# Shaping a minibinder against Clostridium cytidylate kinase

The target is cytidylate kinase from Clostridium, an enzyme that phosphorylates cytidine monophosphate. Its binding site is built mostly from helices and loops, with arginines lying among hydrophobic side chains.

Target sequence: MKITITGDLYSGKSSVAKGVCEVMDYTYFSVGELQRRLAVEKGMSIMEYNDYVFQNNLDHEVDNRTMAIGIENENFIFDARLAWYFIPNSFKIYFKVDIDIAVERAMESNRGECENYTCVQEAKERIIGRRRLEVTRFNEIYNIDIDNDSNYDLVIDTSHMTMKAVIEKTIEKLRECSDKK

Starting binder, 66 residues: MPELLKLAGEYSFKELAKMFDMTLLEAKNAIEDEIIDIIENNPGLPSSVIEAYLDILDEFDDWGEQ

Every complex described here is a computer model, and every outcome is a prediction drawn from those models, not a measurement. Each candidate is compared with the parent sequence, the best design so far, which is replaced only when outperformed.

## Helices 3 and 4 and their surroundings

What does Tyr53Leu/Asp55Phe/Glu59Arg do to the starting binder? Predicted affinity stays about level. Leu53 rests on target Met47, which the tyrosine only grazed. Phe55 gives up a salt bridge to target Arg36 and lies against target Ser30 and Gly32, so new packing may offset the lost charge pair. Position 59 has no lasting contact either way.

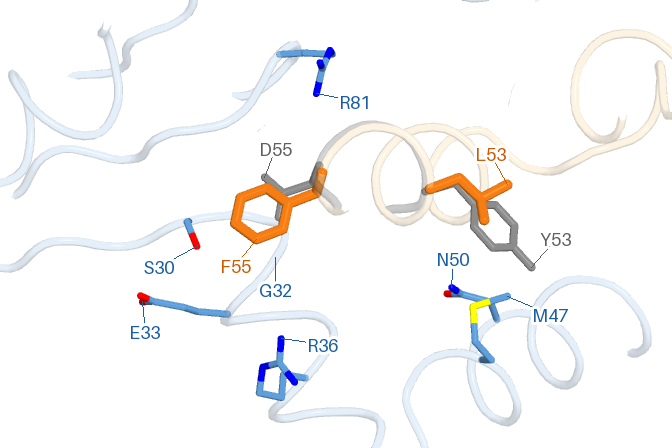
Asp55Phe and Tyr53Leu near target Gly32, Arg36 and Met47, with old side chains gray, new ones orange and target residues blue. Throughout, dashed lines are the polar contacts of just the one model drawn; the description keeps to bonds found in a majority of the models.

How does Asn29Glu/Glu51Ile/Leu54Tyr fare? It is expected to reduce affinity. Glu29 adds a salt bridge to target Arg126, while Ile51 moves from target Val31 to Leu82 and Tyr142. Tyr54 keeps target Glu134 and gains Phe138 but leaves Arg81. Losing that packing, or the polar side chain at 51, could be costly, but the swaps cannot be separated.

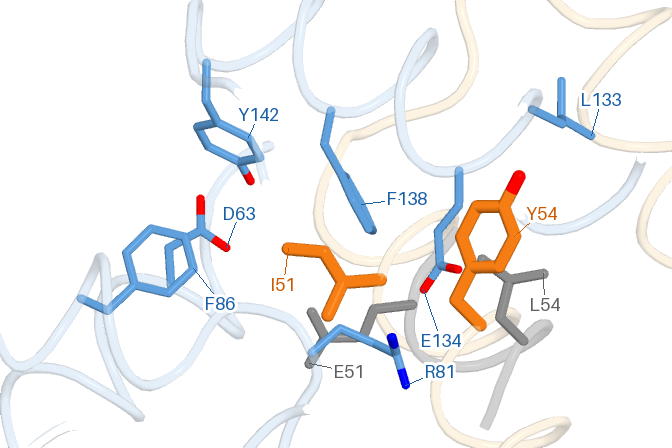
Glu51Ile and Leu54Tyr with target Arg81, Glu134, Phe138 and Tyr142.

Does Lys6Asp/Leu25Ile change anything? The pair is predicted to be harmless. Asp6 merely brushes target Ser45 and Met47, where lysine had no steady partner. Ile25 preserves leucine's packing on target Asn110 and its hydrogen bond to Glu113, which comes from the binder's backbone and needs no particular side chain.

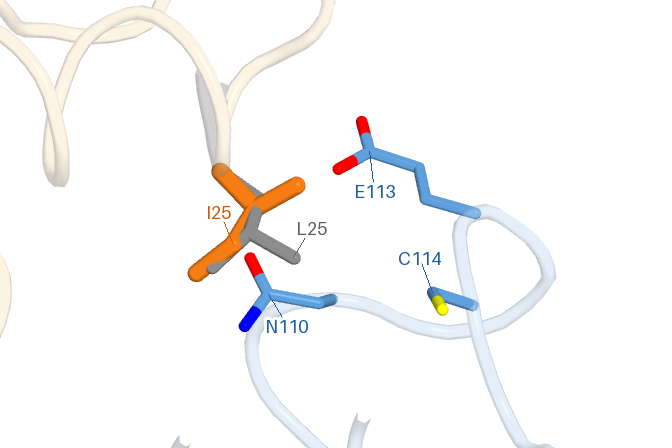
Leu25Ile beside target Asn110 and Glu113.

What follows from Tyr53Phe/Asp55Glu/Asp62Phe? The candidate ties with the parent sequence in silico. Phe53 settles on target Met47, and the longer Glu55 switches its salt bridge from target Arg36 to Arg81, also touching Val31 and Gly32. Phe62 loses aspartate's hydrogen bonds to target Ser15 and only skims Arg105 and Glu108. Gains along the helix may balance losses in the tail.

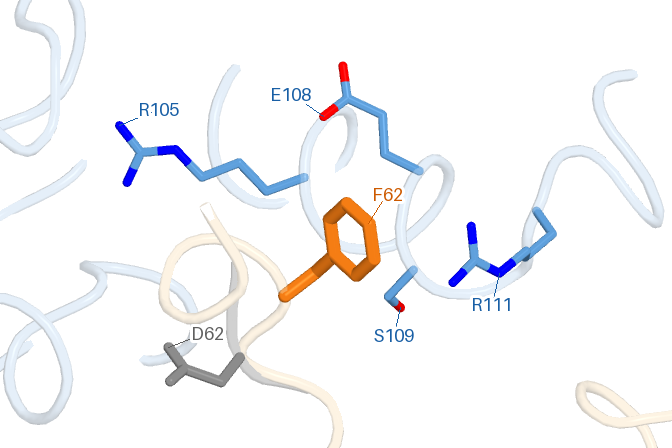
Asp62Phe near target Arg105 and Glu108, with the old binder overlaid on the new pose.

And Leu24Gln/Leu54Ile? Little change in affinity is expected. Gln24 stays loosely near target Glu113 without the earlier backbone hydrogen bond. Ile54, an isomer of leucine, covers the same target residues, Arg81 and Glu134, whose long side chains offer nonpolar stems to pack against.

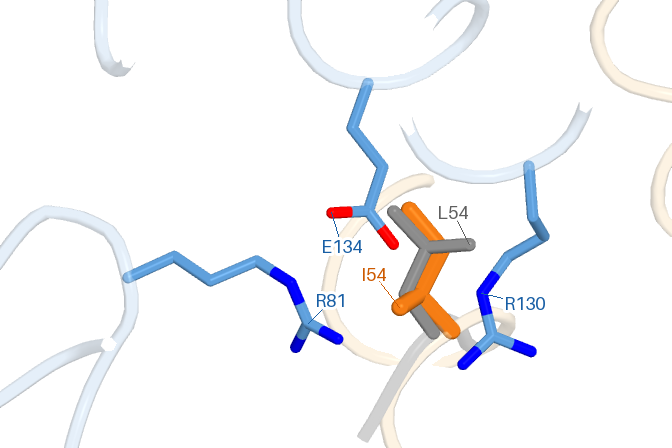
Leu54Ile with target Arg81, Arg130 and Glu134.

Where does Ala8Val/Ser47Gly/Ala52Val lead? It outperforms in silico and becomes the parent sequence. Val52 packs against target Gln35 and Asn50, which alanine hardly reached. Gly47 surrenders serine's hydrogen bond to target Tyr142 and most of its contact with Phe138 and Ile141, while position 8 stays clear of the target. Binder Leu54 also reaches target Phe138. A closer fit of helix 4 is a plausible reason, though no single swap can take the credit.

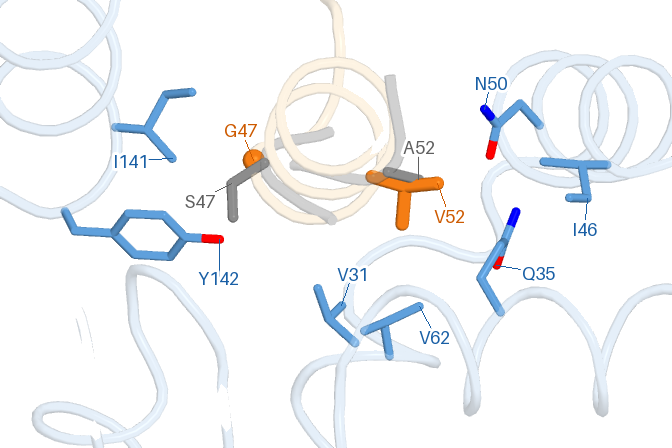
Ser47Gly and Ala52Val with target Gln35, Asn50, Ile141 and Tyr142.

## Helix 4 and the tail

With those swaps in place, how does Val52Ser/Trp63Phe compare? It is predicted to be about even. Ser52 replaces valine's packing with a hydrogen bond to target Asn50. Phe63 leaves tryptophan's broad seat on target Gly12, Arg105, Thr162, Met163 and Val166, touching Ser109 instead. The contacts do not explain why this costs so little.

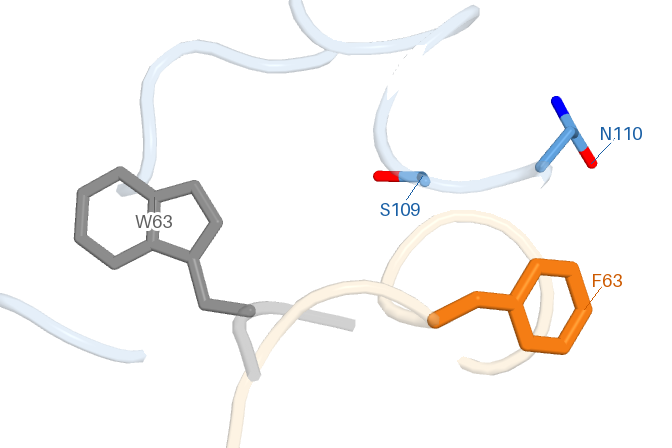
Trp63Phe near target Ser109 and Asn110, with the old binder overlaid on the new pose.

What about Val52Asn/Trp63Tyr? Modeled affinity holds steady. Asn52 retains valine's packing on target Gln35 and Asn50 and hydrogen-bonds to the latter, as suits an amide among amides. Tyr63 keeps target Arg105 and picks up Tyr10 while releasing tryptophan's other partners. Both positions seem to accept varied chemistry.

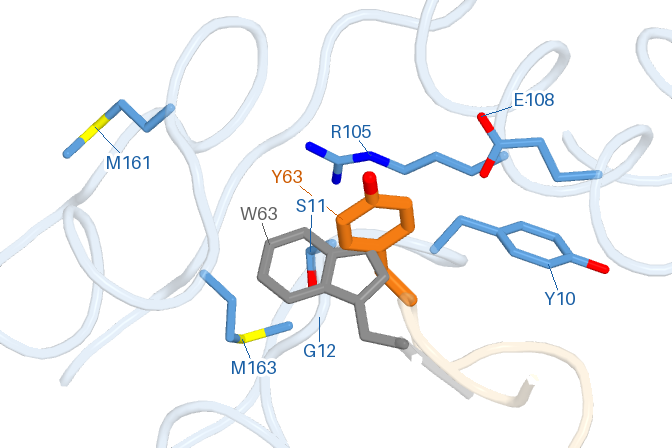
Val52Asn's companion swap, Trp63Tyr, with target Tyr10, Gly12, Arg105 and Met163.

## Contacts around the target's Phe54 and Arg130

Is Glu40Arg/Leu45Val consequential? The predictions rate it harmless. Position 40 only grazes target Leu133 with either charge, so the reversal breaks no salt bridge. Val45 is shorter than leucine but still meets the ring of target Phe54, preserving a hydrophobic contact.

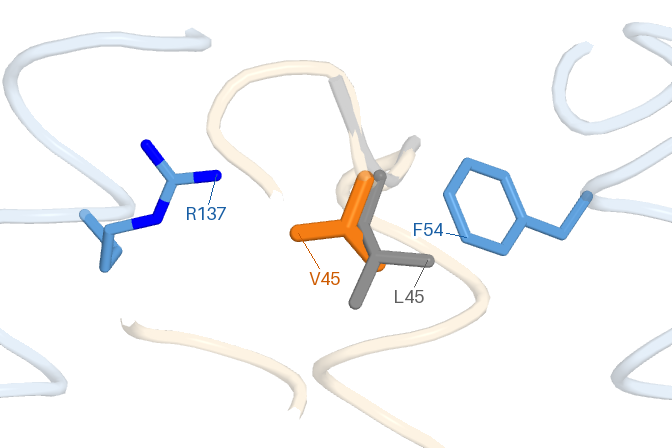
Leu45Val with target Phe54 and Arg137.

How does Lys14Val/Leu57Glu perform? It matches the parent sequence in silico. Position 14 has no stable target contact before or after. Glu57 keeps leucine's packing on target Arg130 and adds a salt bridge. That arginine already pairs with binder Asp58 in the parent sequence, so another acid may add little.

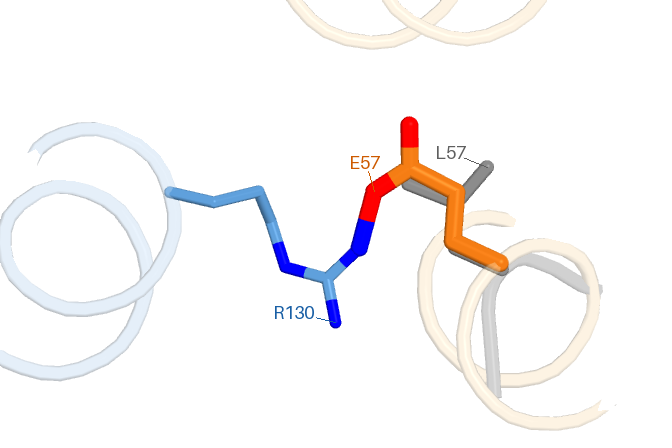
Leu57Glu beside target Arg130.

What is the effect of Glu32Asp/Val49Thr/Tyr53Val? It is predicted to be harmful. Asp32 forms salt bridges with target Arg126 and Arg130 but lacks glutamate's packing on Arg126, and binder Asp58 loses its bridge to Arg130. The more polar Thr49 gives up packing on target Asn50 and Val53. Binder Val53 falls short of target Met47, which tyrosine touches in the parent sequence and which leucine and phenylalanine reached earlier. Thinner packing is a likely cause, though the blame cannot be divided.

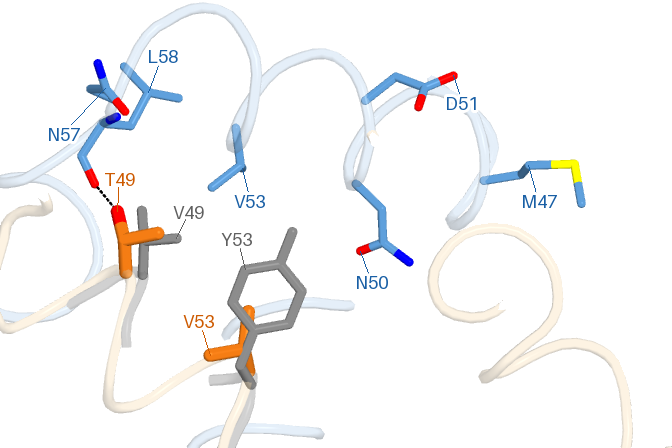
Val49Thr and Tyr53Val with target Met47, Asn50, Val53 and Leu58.

## The target's Arg81 region and the flanking contacts

What happens with Leu54His/Trp63Glu? No real shift in affinity is predicted. His54 keeps packing on target Arg81 and Glu134, loses Phe138, and hydrogen-bonds to Glu134. Glu63 has no lasting contact at all. Unless histidine compensates, tryptophan's extensive contacts seem to contribute little.

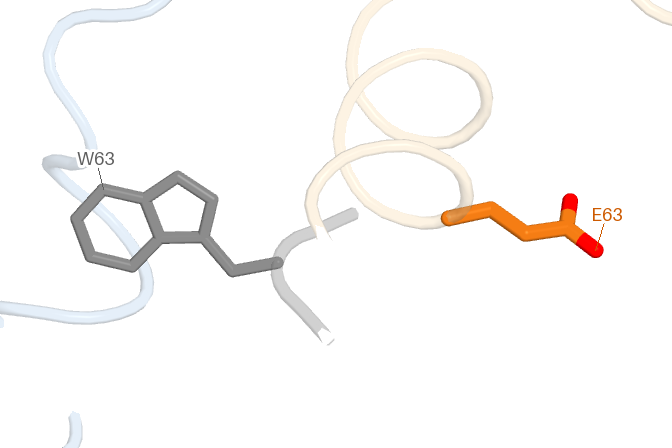
Trp63Glu, with the old binder overlaid on the new pose and no target residue close enough to draw.

Does Leu54Ile/Phe60Val make a difference? It is expected to leave affinity much as it is. Ile54 packs on target Arg81, Glu134 and Phe138 as leucine does, though without the backbone hydrogen bond to Arg81. Val60 loses only phenylalanine's faint contact with target Tyr10 and Ser109, so there is probably little to forfeit.

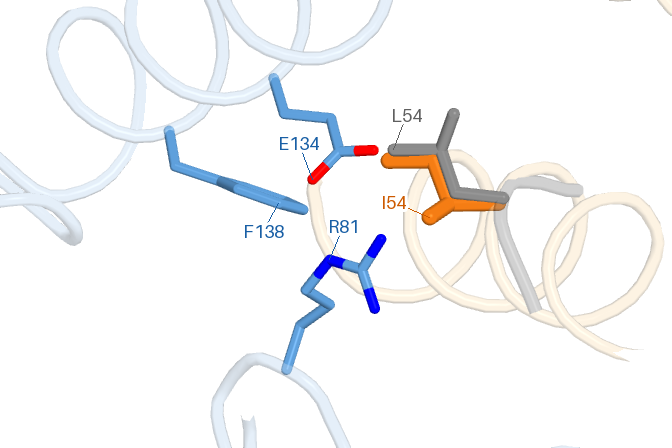
Leu54Ile with target Arg81, Glu134 and Phe138.

How about Gly47Ala/Asp58Glu? The result is a tie in silico. Alanine's methyl group restores packing on target Phe138, Ile141 and Tyr142, suggesting that glycine is not essential here. Glu58 keeps aspartate's salt bridges to target Lys13 and Arg81 but loses Arg130. Either acid appears to suit this positive cluster.

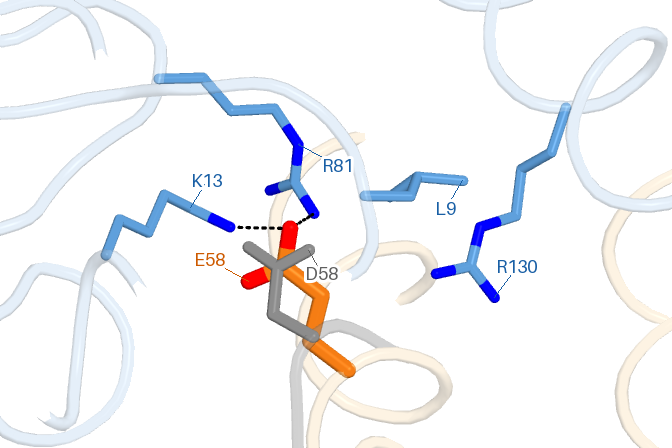
Asp58Glu with target Lys13, Arg81 and Arg130.

What do the larger side chains of Leu5Phe/Leu25Trp/Val52Tyr bring? Their predicted effect is neutral. Phe5 takes over leucine's contact with target Met47. Trp25 spreads from target Asn110 onto Met107 and Ala123, and its backbone hydrogen bond moves from Glu113 to Asn110. Tyr52 keeps target Asn50 and trades Gln35 for Ile46. These spots seem to have room for bulk without rewarding it.

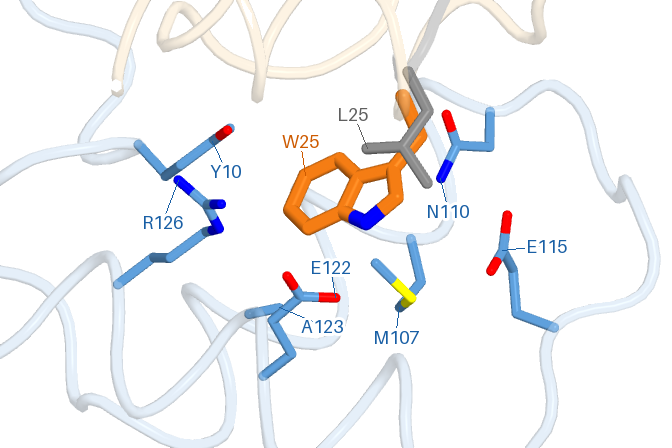
Leu25Trp with target Met107, Asn110 and Ala123.

What comes of Leu54Phe/Glu65Gln? It is expected to enhance affinity and becomes the parent sequence. Binder Phe54 retains packing on target Arg81, Glu134 and Phe138 and extends to Leu133, while its backbone hydrogen bond moves from Arg81 to Arg130. Gln65 only brushes target Ser15, where glutamate had no steady contact. The ring probably fills this pocket more fully than leucine, isoleucine or histidine, although the swap is not tested alone. Aromatic character is no guarantee: tyrosine, in an earlier background with other swaps, missed both Arg81 and Leu133.

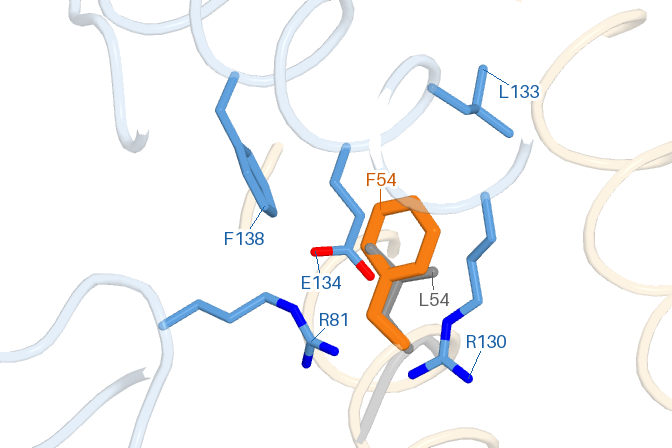
Leu54Phe with target Arg81, Arg130, Leu133, Glu134 and Phe138.

## What the target wants from a binder

The best design carries Ala8Val/Ser47Gly/Ala52Val/Leu54Phe/Glu65Gln. It outperforms the starting binder in silico, and its interface is modeled with confidence.

Final binder: MPELLKLVGEYSFKELAKMFDMTLLEAKNAIEDEIIDIIENNPGLPGSVIEVYFDILDEFDDWGQQ

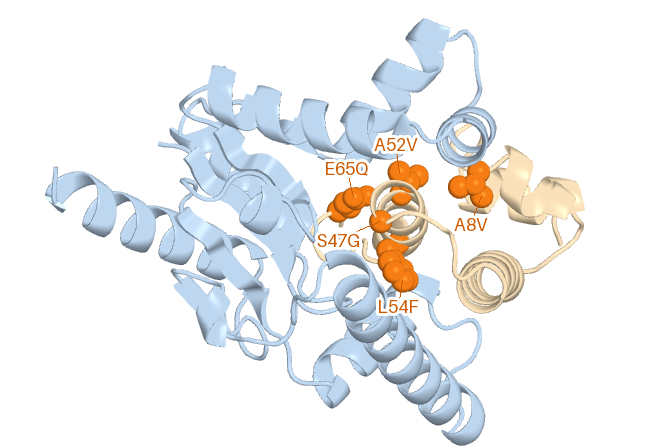
The final complex, with the target pale blue, the binder pale orange and side chains that differ from the start as orange spheres.

The predictions favor close packing along binder helix 4, with phenylalanine at 54 against target Arg81, Leu133, Glu134 and Phe138. They favor valine at 49 near target Asn50, a small residue at 47, and a side chain at 52 that reaches Asn50, whether polar or nonpolar. Binder Ile36, Ile39 and Ile50 cover target Leu133, Arg137 and Phe138, though they are never varied, and leucine or valine at 45 covers target Phe54.

Around this core, the models place acids opposite positive charges: binder Glu32 and Asp33 at target Arg126, and binder Asp58 at target Lys13, Arg81 and Arg130. Extra salt bridges, added bulk at 5 and 25, and alternatives at 63 bring no predicted gain in the combinations tried. The main things to avoid are shortening 32 and 53 while making 49 polar, and combining Glu29, Ile51 and Tyr54. Both combinations gain a salt bridge yet give up established packing, and both are predicted to weaken binding.